The starting design was an antibody Fv set against a DUF4183 domain-containing protein from Paenibacillus, gripping mostly loops on the target's surface. Every structure and binding outcome here was computed, and none was measured in an experiment.

The target: MIQRYFFIPSIDVTLSEEWRLSAGQFTDDSGKTIERFQSVGKKGYYNLFINGVIQAGGLFDVSKDALYIKRTGTTILAGTPIIIESIKIKAYIV

The starting design: VH: EVQLVESGGGLVQPGGSLRLSCAASGFTISNYFIHWVRQAPGKGLEWVASIYAQYNIIYYADSVKGRFTISADTSKNTAYLQMNSLRAEDTAVYYCARPAYYRYRTSLAAAYWGQGTLVTVSS VL: DIQMTQSPSSLSASVGDRVTITCRASQSIGSGLAWYQQKPGKAPKLLIYSVSRLQSGVPSRFSGSRSGTDFTLTISSLQPEDFATYYCQQIFEYPWTFGQGTKVEIK

Structure prediction before any mutation:
């Protein structure tokens, strides 16, 4: 099961320290604000896209309440789409 | 020329509904955040709702969540604010606004504003 | 929610005076601070975005600065057309919030 979450920063954000971005700042595919990110369990994972570019998994963490983007010294410009894709994997035997 | 024109304000009783329009010209409305900001008579500014139609991103102030619906119609180049279950405290001039072209900007602060439309909620 | 506390609520000054208006955020907002001018019966006008950057067409007598969570709008030499109410706004996170406003009256 795939869920997508969208955020566009209104200001430039320089990653001089870890940036905690609350889940409440994101919207889902229907354009509605969310309270929490979907848990993906042990076998699932999250993708983070910044300006359409997938980010290495070591550069961010996702909890139910927030996205954490690690300190890199780079700047994310205002208007840049930030997209989280949560991927919950289940295998069914039929 | 960038222009925003609000319409649809008027007198309405508590519990009633109104739909405000924000007609855009000189730009494509879906390519920018469109903000609704209101100002009660003699009071300060209050952000109400925002939409970025290209990405289907929508935000509401807590005071209007569940009662107001922001939308955009790209074919009419117009944003809307559907206001239901209106209360006396919703009485205000309602402005729509958008940021400047951000190619040279580091902020989405509201640079272009309409002239506002008055909504009065009174018995 | 981030509260923006603006002070003073009003002030009177003479043409040529240096005027300072302060806005305090209840938490860090980075560069997410804008200043607006509003004259009676008119829509707000953006003066300053990103703390200190002047919007196009705004006179250079306006400036903005920051110390921690305290933000300052300065008018270096007040002009008759600067009679207005000034608002700060944070756009760091939703919900976006404004200060309560500062009315500047020319004495």
């Amino acid at each position: 099961m795939i869920q997508r979450y969208f955020f566009i920063p209104s200001i430039d954000v320089t990653l001089s320290e870890e940036w905690r971005l609350s889940a409440g700042q994101f919207t889902d595919d229907s354009g509605k604000t969310i309270e929490r990110f979907q848990s993906v369990g042990k076998k699932g994972y999250y993708n983070l896209f910044i300006n359409g570019v997938i980010q290495a998994g070591g550069l961010f963490d996702v909890s139910k309440d927030a996205l954490y983007i690690k300190r890199t010294g780079t700047t994310i410009l205002a208007g840049t789409p930030i997209i989280i894709e949560s991927i919950k994997i289940k295998a069914y035997i039929v | 020329e960038v222009q925003l024109v609000e319409s649809g304000g008027g007198l309405v009783q508590p519990g009633g509904s109104l739909r405000l329009s924000c007609a855009a010209s000189g730009f494509t409305i879906s390519n920018y955040f469109i903000h609704w900001v209101r100002q009660a008579p003699g009071k300060g500014l209050e952000w109400v709702a925002s939409i970025y139609a290209q990405y289907n991103i929508i935000y509401y102030a807590d005071s209007v969540k569940g009662r107001f619906t922001i939308s955009a119609d790209t074919s009419k180049n117009t944003a809307y604010l559907q206001m239901n279950s209106l209360r006396a405290e919703d009485t205000a001039v309602y402005y729509c606004a958008r940021p400047a072209y951000y190619r040279y900007r580091t902020s989405l602060a509201a640079a272009y504003w309409g002239q506002g439309t008055l909504v009065t909620v009174s018995s | 929610d981030i509260q923006m506390t603006q002070s003073p609520s009003s002030l009177s000054a003479s043409v040529g005076d240096r005027v300072t208006i302060t806005c305090r955020a209840s938490q860090s907002i980075g560069s997410g601070l804008a200043w607006y001018q509003q004259k009676p019966g008119k829509a707000p006008k953006l003066l300053i975005y990103s703390v200190s950057r002047l919007q196009s067409g705004v006179p250079s007598r306006f400036s903005g600065s920051r110390s921690g969570t305290d933000f300052t709008l300065t008018i270096s030499s007040l002009q008759p057309e600067d009679f207005a109410t000034y608002y700060c706004q944070q756009i760091f996170e939703y919900p976006w919030t404004f200060g309560q406003g500062t009315k500047v009256e020319i004495k």

Residues of the heavy and light chains are marked HC and LC and numbered sequentially along each chain, without an antibody numbering scheme. Unmarked residues belong to the target.

HC F33, Y52, Y55 and I57 clustered around the target's I8. Nearby, HC N56 hydrogen-bonded to the backbone of D29, and HC Y59 to that of Q25. The loop from S10 to D12 was held by HC T106 and L108 in CDR-H3 and by LC I91, F92 and W96 in CDR-L3.

The first candidate carried LC Y94F, and against the target it was predicted to perform on par with the starting design. This CDR-L3 residue bonded to Q25 through its backbone, which phenylalanine did equally well, so the hydroxyl seemed dispensable. The starting design remained the current lead.

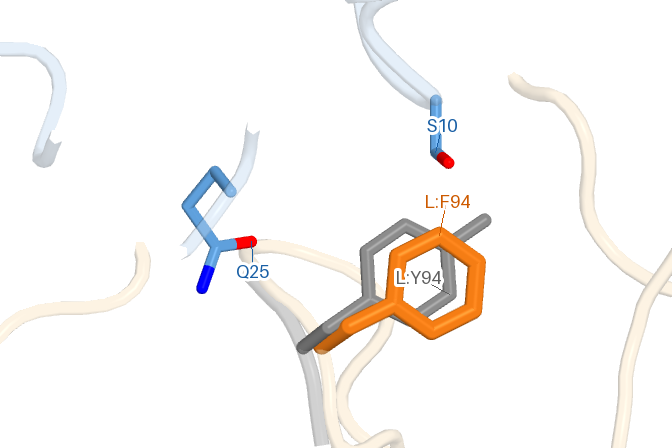
LC Y94F beside the target's S10 and Q25, with the old side chain in gray, the new one in orange and target residues in blue. Here and below, any dashes link polar atoms that lie close in one sampled model; the text goes by what most predictions agree on, which may be fewer bonds.

Introducing HC Y59T and LC I91L lowered the predicted affinity. The tyrosine had lain against Q25, T27 and T33, and the isoleucine against S10 and I11. With both replaced, the complex could not be modelled reliably, so neither swap could be singled out. Both were dropped.

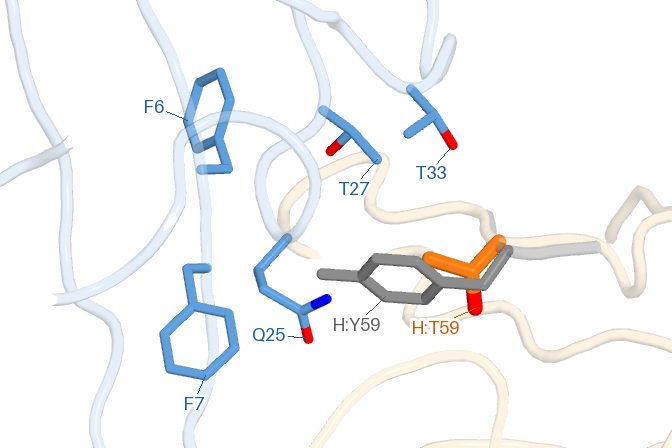
HC Y59T with the target's F6, F7, Q25, T27 and T33.

LC S31G paired with LC Y94F gave, by the model's reckoning, as good a binder as the current lead. The CDR-L1 serine had only grazed I11 and D12, so glycine had little to lose. LC I91 gained a backbone hydrogen bond to S10, while HC Y59 stopped packing against Q25. The lead was unchanged.

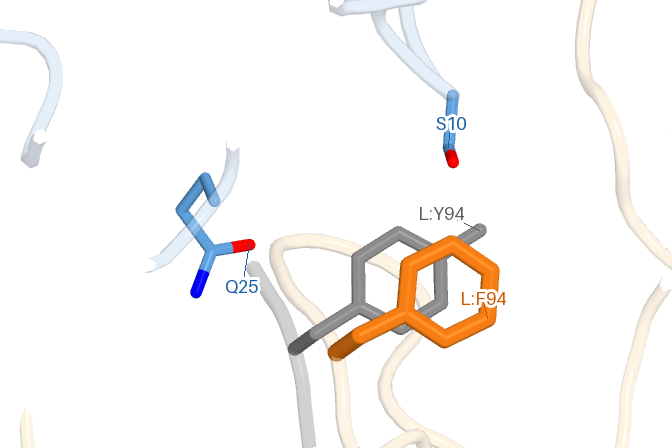
LC Y94F with the target's S10 and Q25.

Next came HC L108N, which lowered predicted binding. The leucine had rested on S10 and made a backbone-to-backbone hydrogen bond with it. Asparagine is similar in size but polar, and with it no dependable binding pose emerged. The leucine stayed, its nonpolar shape perhaps helping to seat CDR-H3.

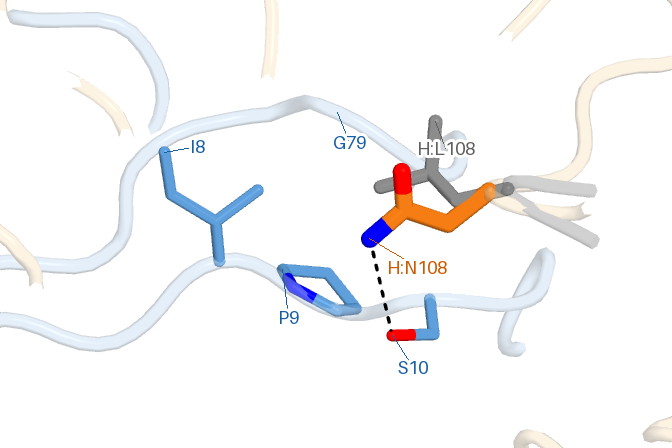
HC L108N with the target's I8, P9, S10 and G79.

Against the target, the candidate with HC I58K and LC F92Y was predicted to outperform the current lead. In CDR-H2, HC I58 had only brushed T27, G31 and T33, whereas the lysine made a backbone-to-backbone hydrogen bond with G31. LC Y92 lay against I11 just as phenylalanine had. The G31 bond had also appeared in the first candidate without benefit, so it was an incomplete explanation at best. Both swaps were carried forward.

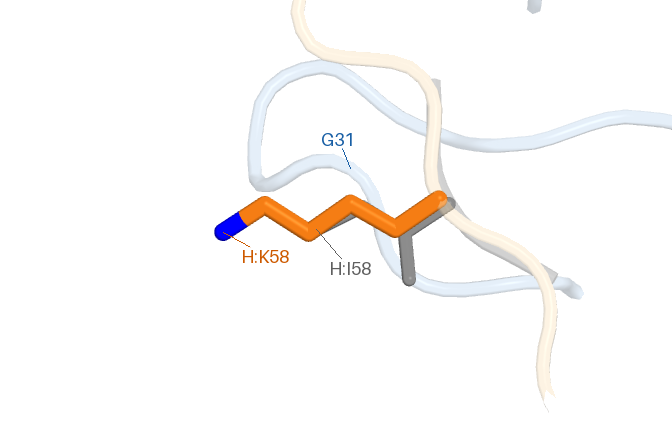
HC I58K next to the target's G31.

Introducing HC Q54G and HC L108D reduced the computed affinity. HC position 54 had no steady contact either way. The aspartate kept the leucine's contacts with S10 and added a hydrogen bond, and HC R105 settled against A78 and G79. However, HC T106 lost its hydrogen bonds to D12 and the A78 backbone, so the loop may have shifted unfavorably. Neither swap was kept.

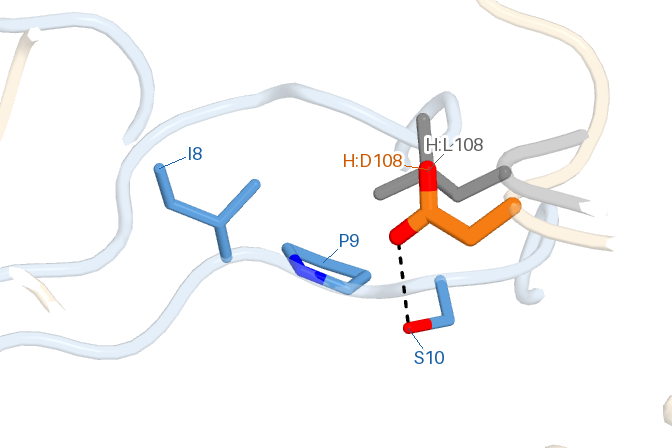
HC L108D with the target's I8, P9 and S10.

With LC I29Y, the model reckoned the design a weaker binder than the current lead. The isoleucine had been in faint contact with I11, and the tyrosine made no lasting contact. Across the interface, HC Y55 came off I8 and HC K58 lost its G31 bond. This CDR-L1 position usually points inward, so a change there may have disturbed the overall fit. The swap was discarded.

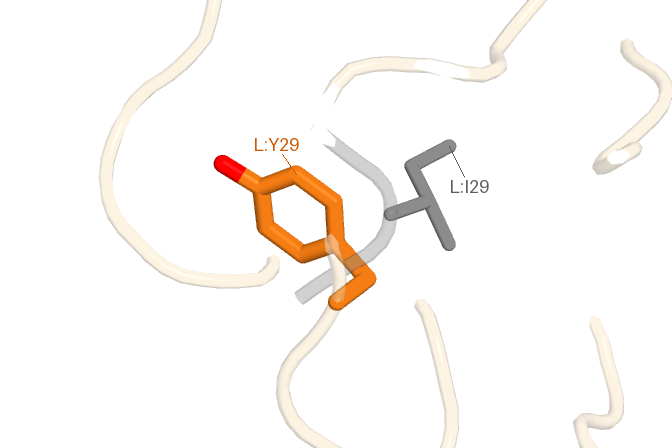
LC I29Y, with no target residue close enough to be drawn.

One position along, LC G30R raised predicted binding by a large margin. Glycine had offered the target no steady contact, but arginine reached out to lie against V13 and W19. Its long hydrocarbon stem and flat tip suit such a nonpolar and aromatic strand surface. LC Y92 also gained a hydrogen bond to W19, and HC T106 packed against D12 while giving up its A78 bond. This became the current lead.

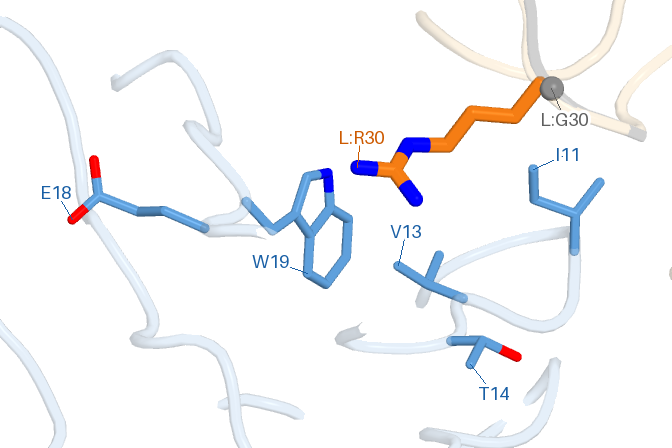
LC G30R with the target's I11, V13, T14, E18 and W19.

Against the target, the HC S107T and LC I91R candidate was predicted to do worse than the current lead. Threonine skimmed S10 and A78 as serine had, but arginine gave up the isoleucine's close fit against S10 and I11. HC T106 also loosened from D12, and HC L108 lost its backbone bond to S10. A long, charged residue probably sat poorly here, though it was not tested alone. Both swaps were set aside.

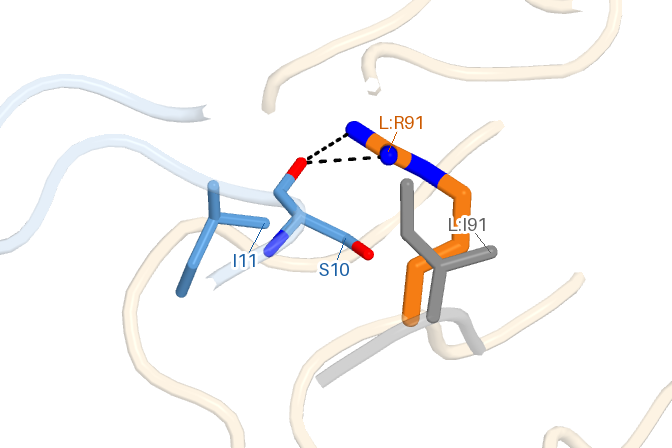
LC I91R with the target's S10 and I11.

Introducing HC Y59I and LC I29L lowered the expected affinity. Leucine kept the same marginal contact with I11. The clearer loss was at HC position 59, where isoleucine still met T33 but neither reached T27 nor had a hydroxyl for the Q25 backbone. That made it the likelier cause, and the lead stood.

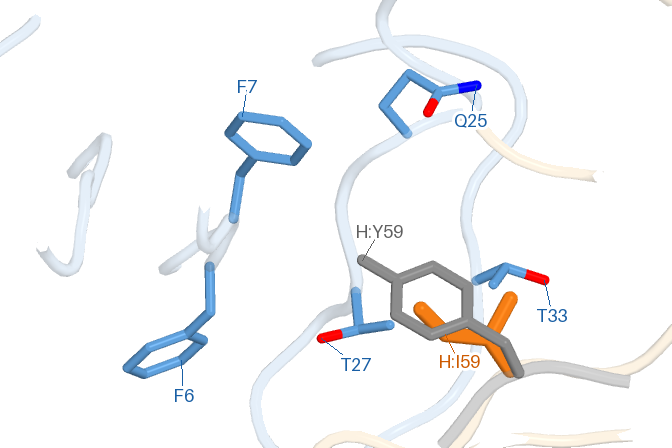
HC Y59I with the target's F6, F7, Q25, T27 and T33.

HC Q54G combined with HC T106S was, by the model's reckoning, about as good a binder as the current lead. Serine lost the threonine's packing and backbone bond with D12, leaving only glancing contacts, yet this cost little. HC position 54 again stayed clear of the target, and its apparent tolerance of glycine pointed to HC L108D as the trouble in the earlier pair. Neither swap was adopted.

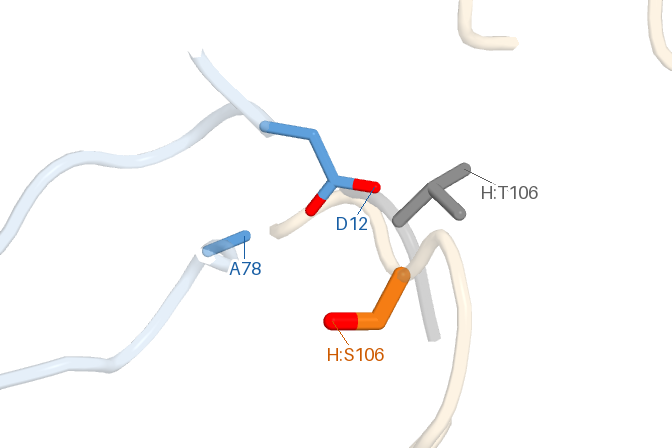
HC T106S with the target's D12 and A78.

Together, HC Y102W and LC Y94D lowered predicted binding sharply. HC Y102 had only grazed G79, and tryptophan found no stable contact. LC D94 kept the backbone bond to Q25. These small contact changes did not explain so large a drop, though trading an aromatic ring for a charge at the interface may have contributed. The pair was dropped.

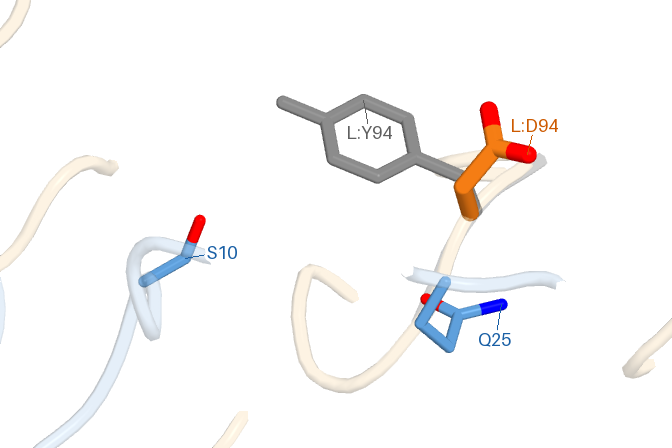
LC Y94D with the target's S10 and Q25.

Against the target, the candidate with HC A110L and LC Q55E was predicted to perform better than the current lead. Neither position, in CDR-H3 and CDR-L2 respectively, touched the target steadily before or after. The one new contact was HC S107 packing against I11, which suggested an indirect adjustment of CDR-H3. The credit could not be divided, and both swaps joined the lead.

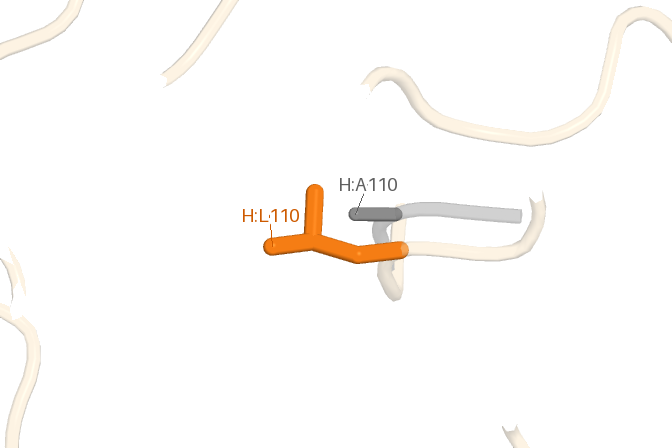
HC A110L, with no target residue near enough to be drawn.

Introducing LC Y94L weakened the modelled affinity. Leucine kept the backbone bond to Q25 and even packed against that residue, but LC R30 lost a hydrogen bond it had been making to the T14 backbone. Since phenylalanine had been tolerated here, while leucine and the aspartate-containing pair fared worse, the position seemed to favor an aromatic ring. The tyrosine was retained.

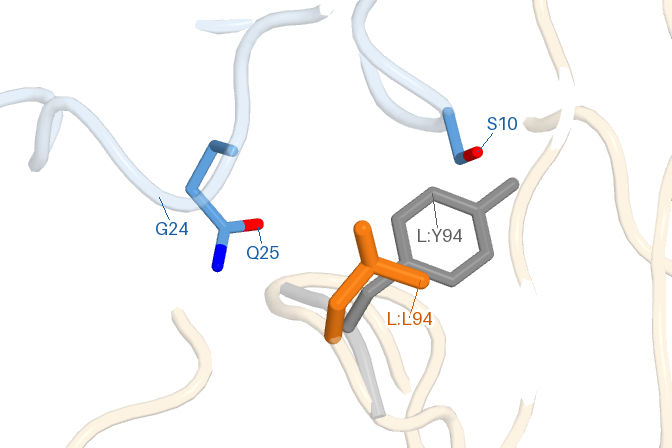
LC Y94L with the target's S10, G24 and Q25.

By the model's reckoning, the HC R105K candidate bound about as well as the current lead. Lysine preserved the charge but lost the arginine's slight contact with D12, and HC S107 slipped off I11. That loss cost little, casting doubt on whether the I11 contact explained the earlier gain. The arginine stayed.

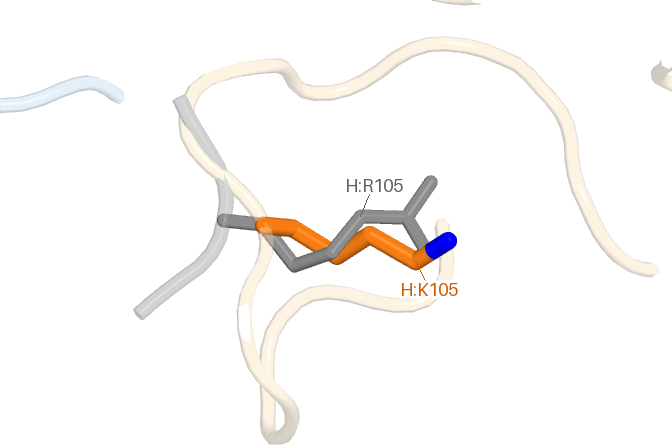
HC R105K, with no target residue within drawing range.

HC L108I cut predicted binding steeply. Isoleucine still packed against S10 and A78, but the backbone-to-backbone bond with S10 was gone. Branching next to the main chain may have hindered the conformation that bond needed. Along with the asparagine and aspartate results, this suggested that both leucine's shape and its nonpolar character mattered, and it was left in place.

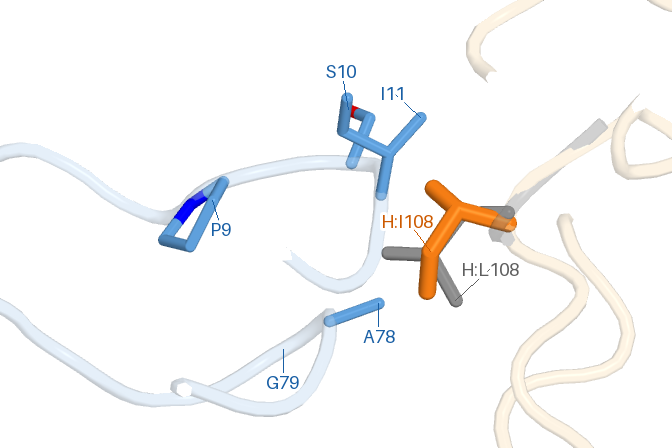
HC L108I with the target's P9, S10, I11, A78 and G79.

The best design overall carried HC I58K and A110L with LC G30R, Q55E and F92Y. It was predicted to bind far better than the start, with a confidently modelled interface. In that model, LC R30 lay across I11, V13 and W19, hydrogen-bonded to the T14 backbone and formed a salt bridge with E17.

The final design: VH: EVQLVESGGGLVQPGGSLRLSCAASGFTISNYFIHWVRQAPGKGLEWVASIYAQYNIKYYADSVKGRFTISADTSKNTAYLQMNSLRAEDTAVYYCARPAYYRYRTSLALAYWGQGTLVTVSS VL: DIQMTQSPSSLSASVGDRVTITCRASQSIRSGLAWYQQKPGKAPKLLIYSVSRLESGVPSRFSGSRSGTDFTLTISSLQPEDFATYYCQQIYEYPWTFGQGTKVEIK

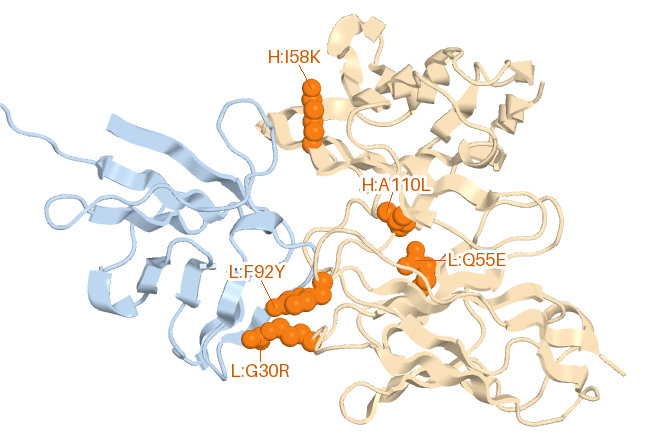
The whole final complex, with the target in pale blue, the binder in pale orange and side chains that differ from the start as orange spheres.

For this target, the predictions favored a close hold on the loop from I8 to D12, extended on both sides. Aromatic and nonpolar residues at HC 33, 52, 55 and 57 covered I8, though none was varied. Around S10 and I11, the preferred residues were leucine at HC 108 and, judging from paired swaps, isoleucine at LC 91 and tyrosine at LC 92. On one side, arginine at LC 30 brought the clearest gain by reaching the V13 and W19 patch. On the other, the models favored tyrosine at HC 59 for the Q25 backbone and an aromatic ring at LC 94. HC K58, HC L110 and LC E55 were favored only as members of pairs.

The predictions argued against polar or beta-branched replacements at HC 108, tyrosine at LC 29 and loss of the ring at LC 94. Less certainly, they also disfavored a smaller residue at HC 59 or a charge at LC 91. An extra contact did not reliably help when established hydrogen bonds were lost along the way.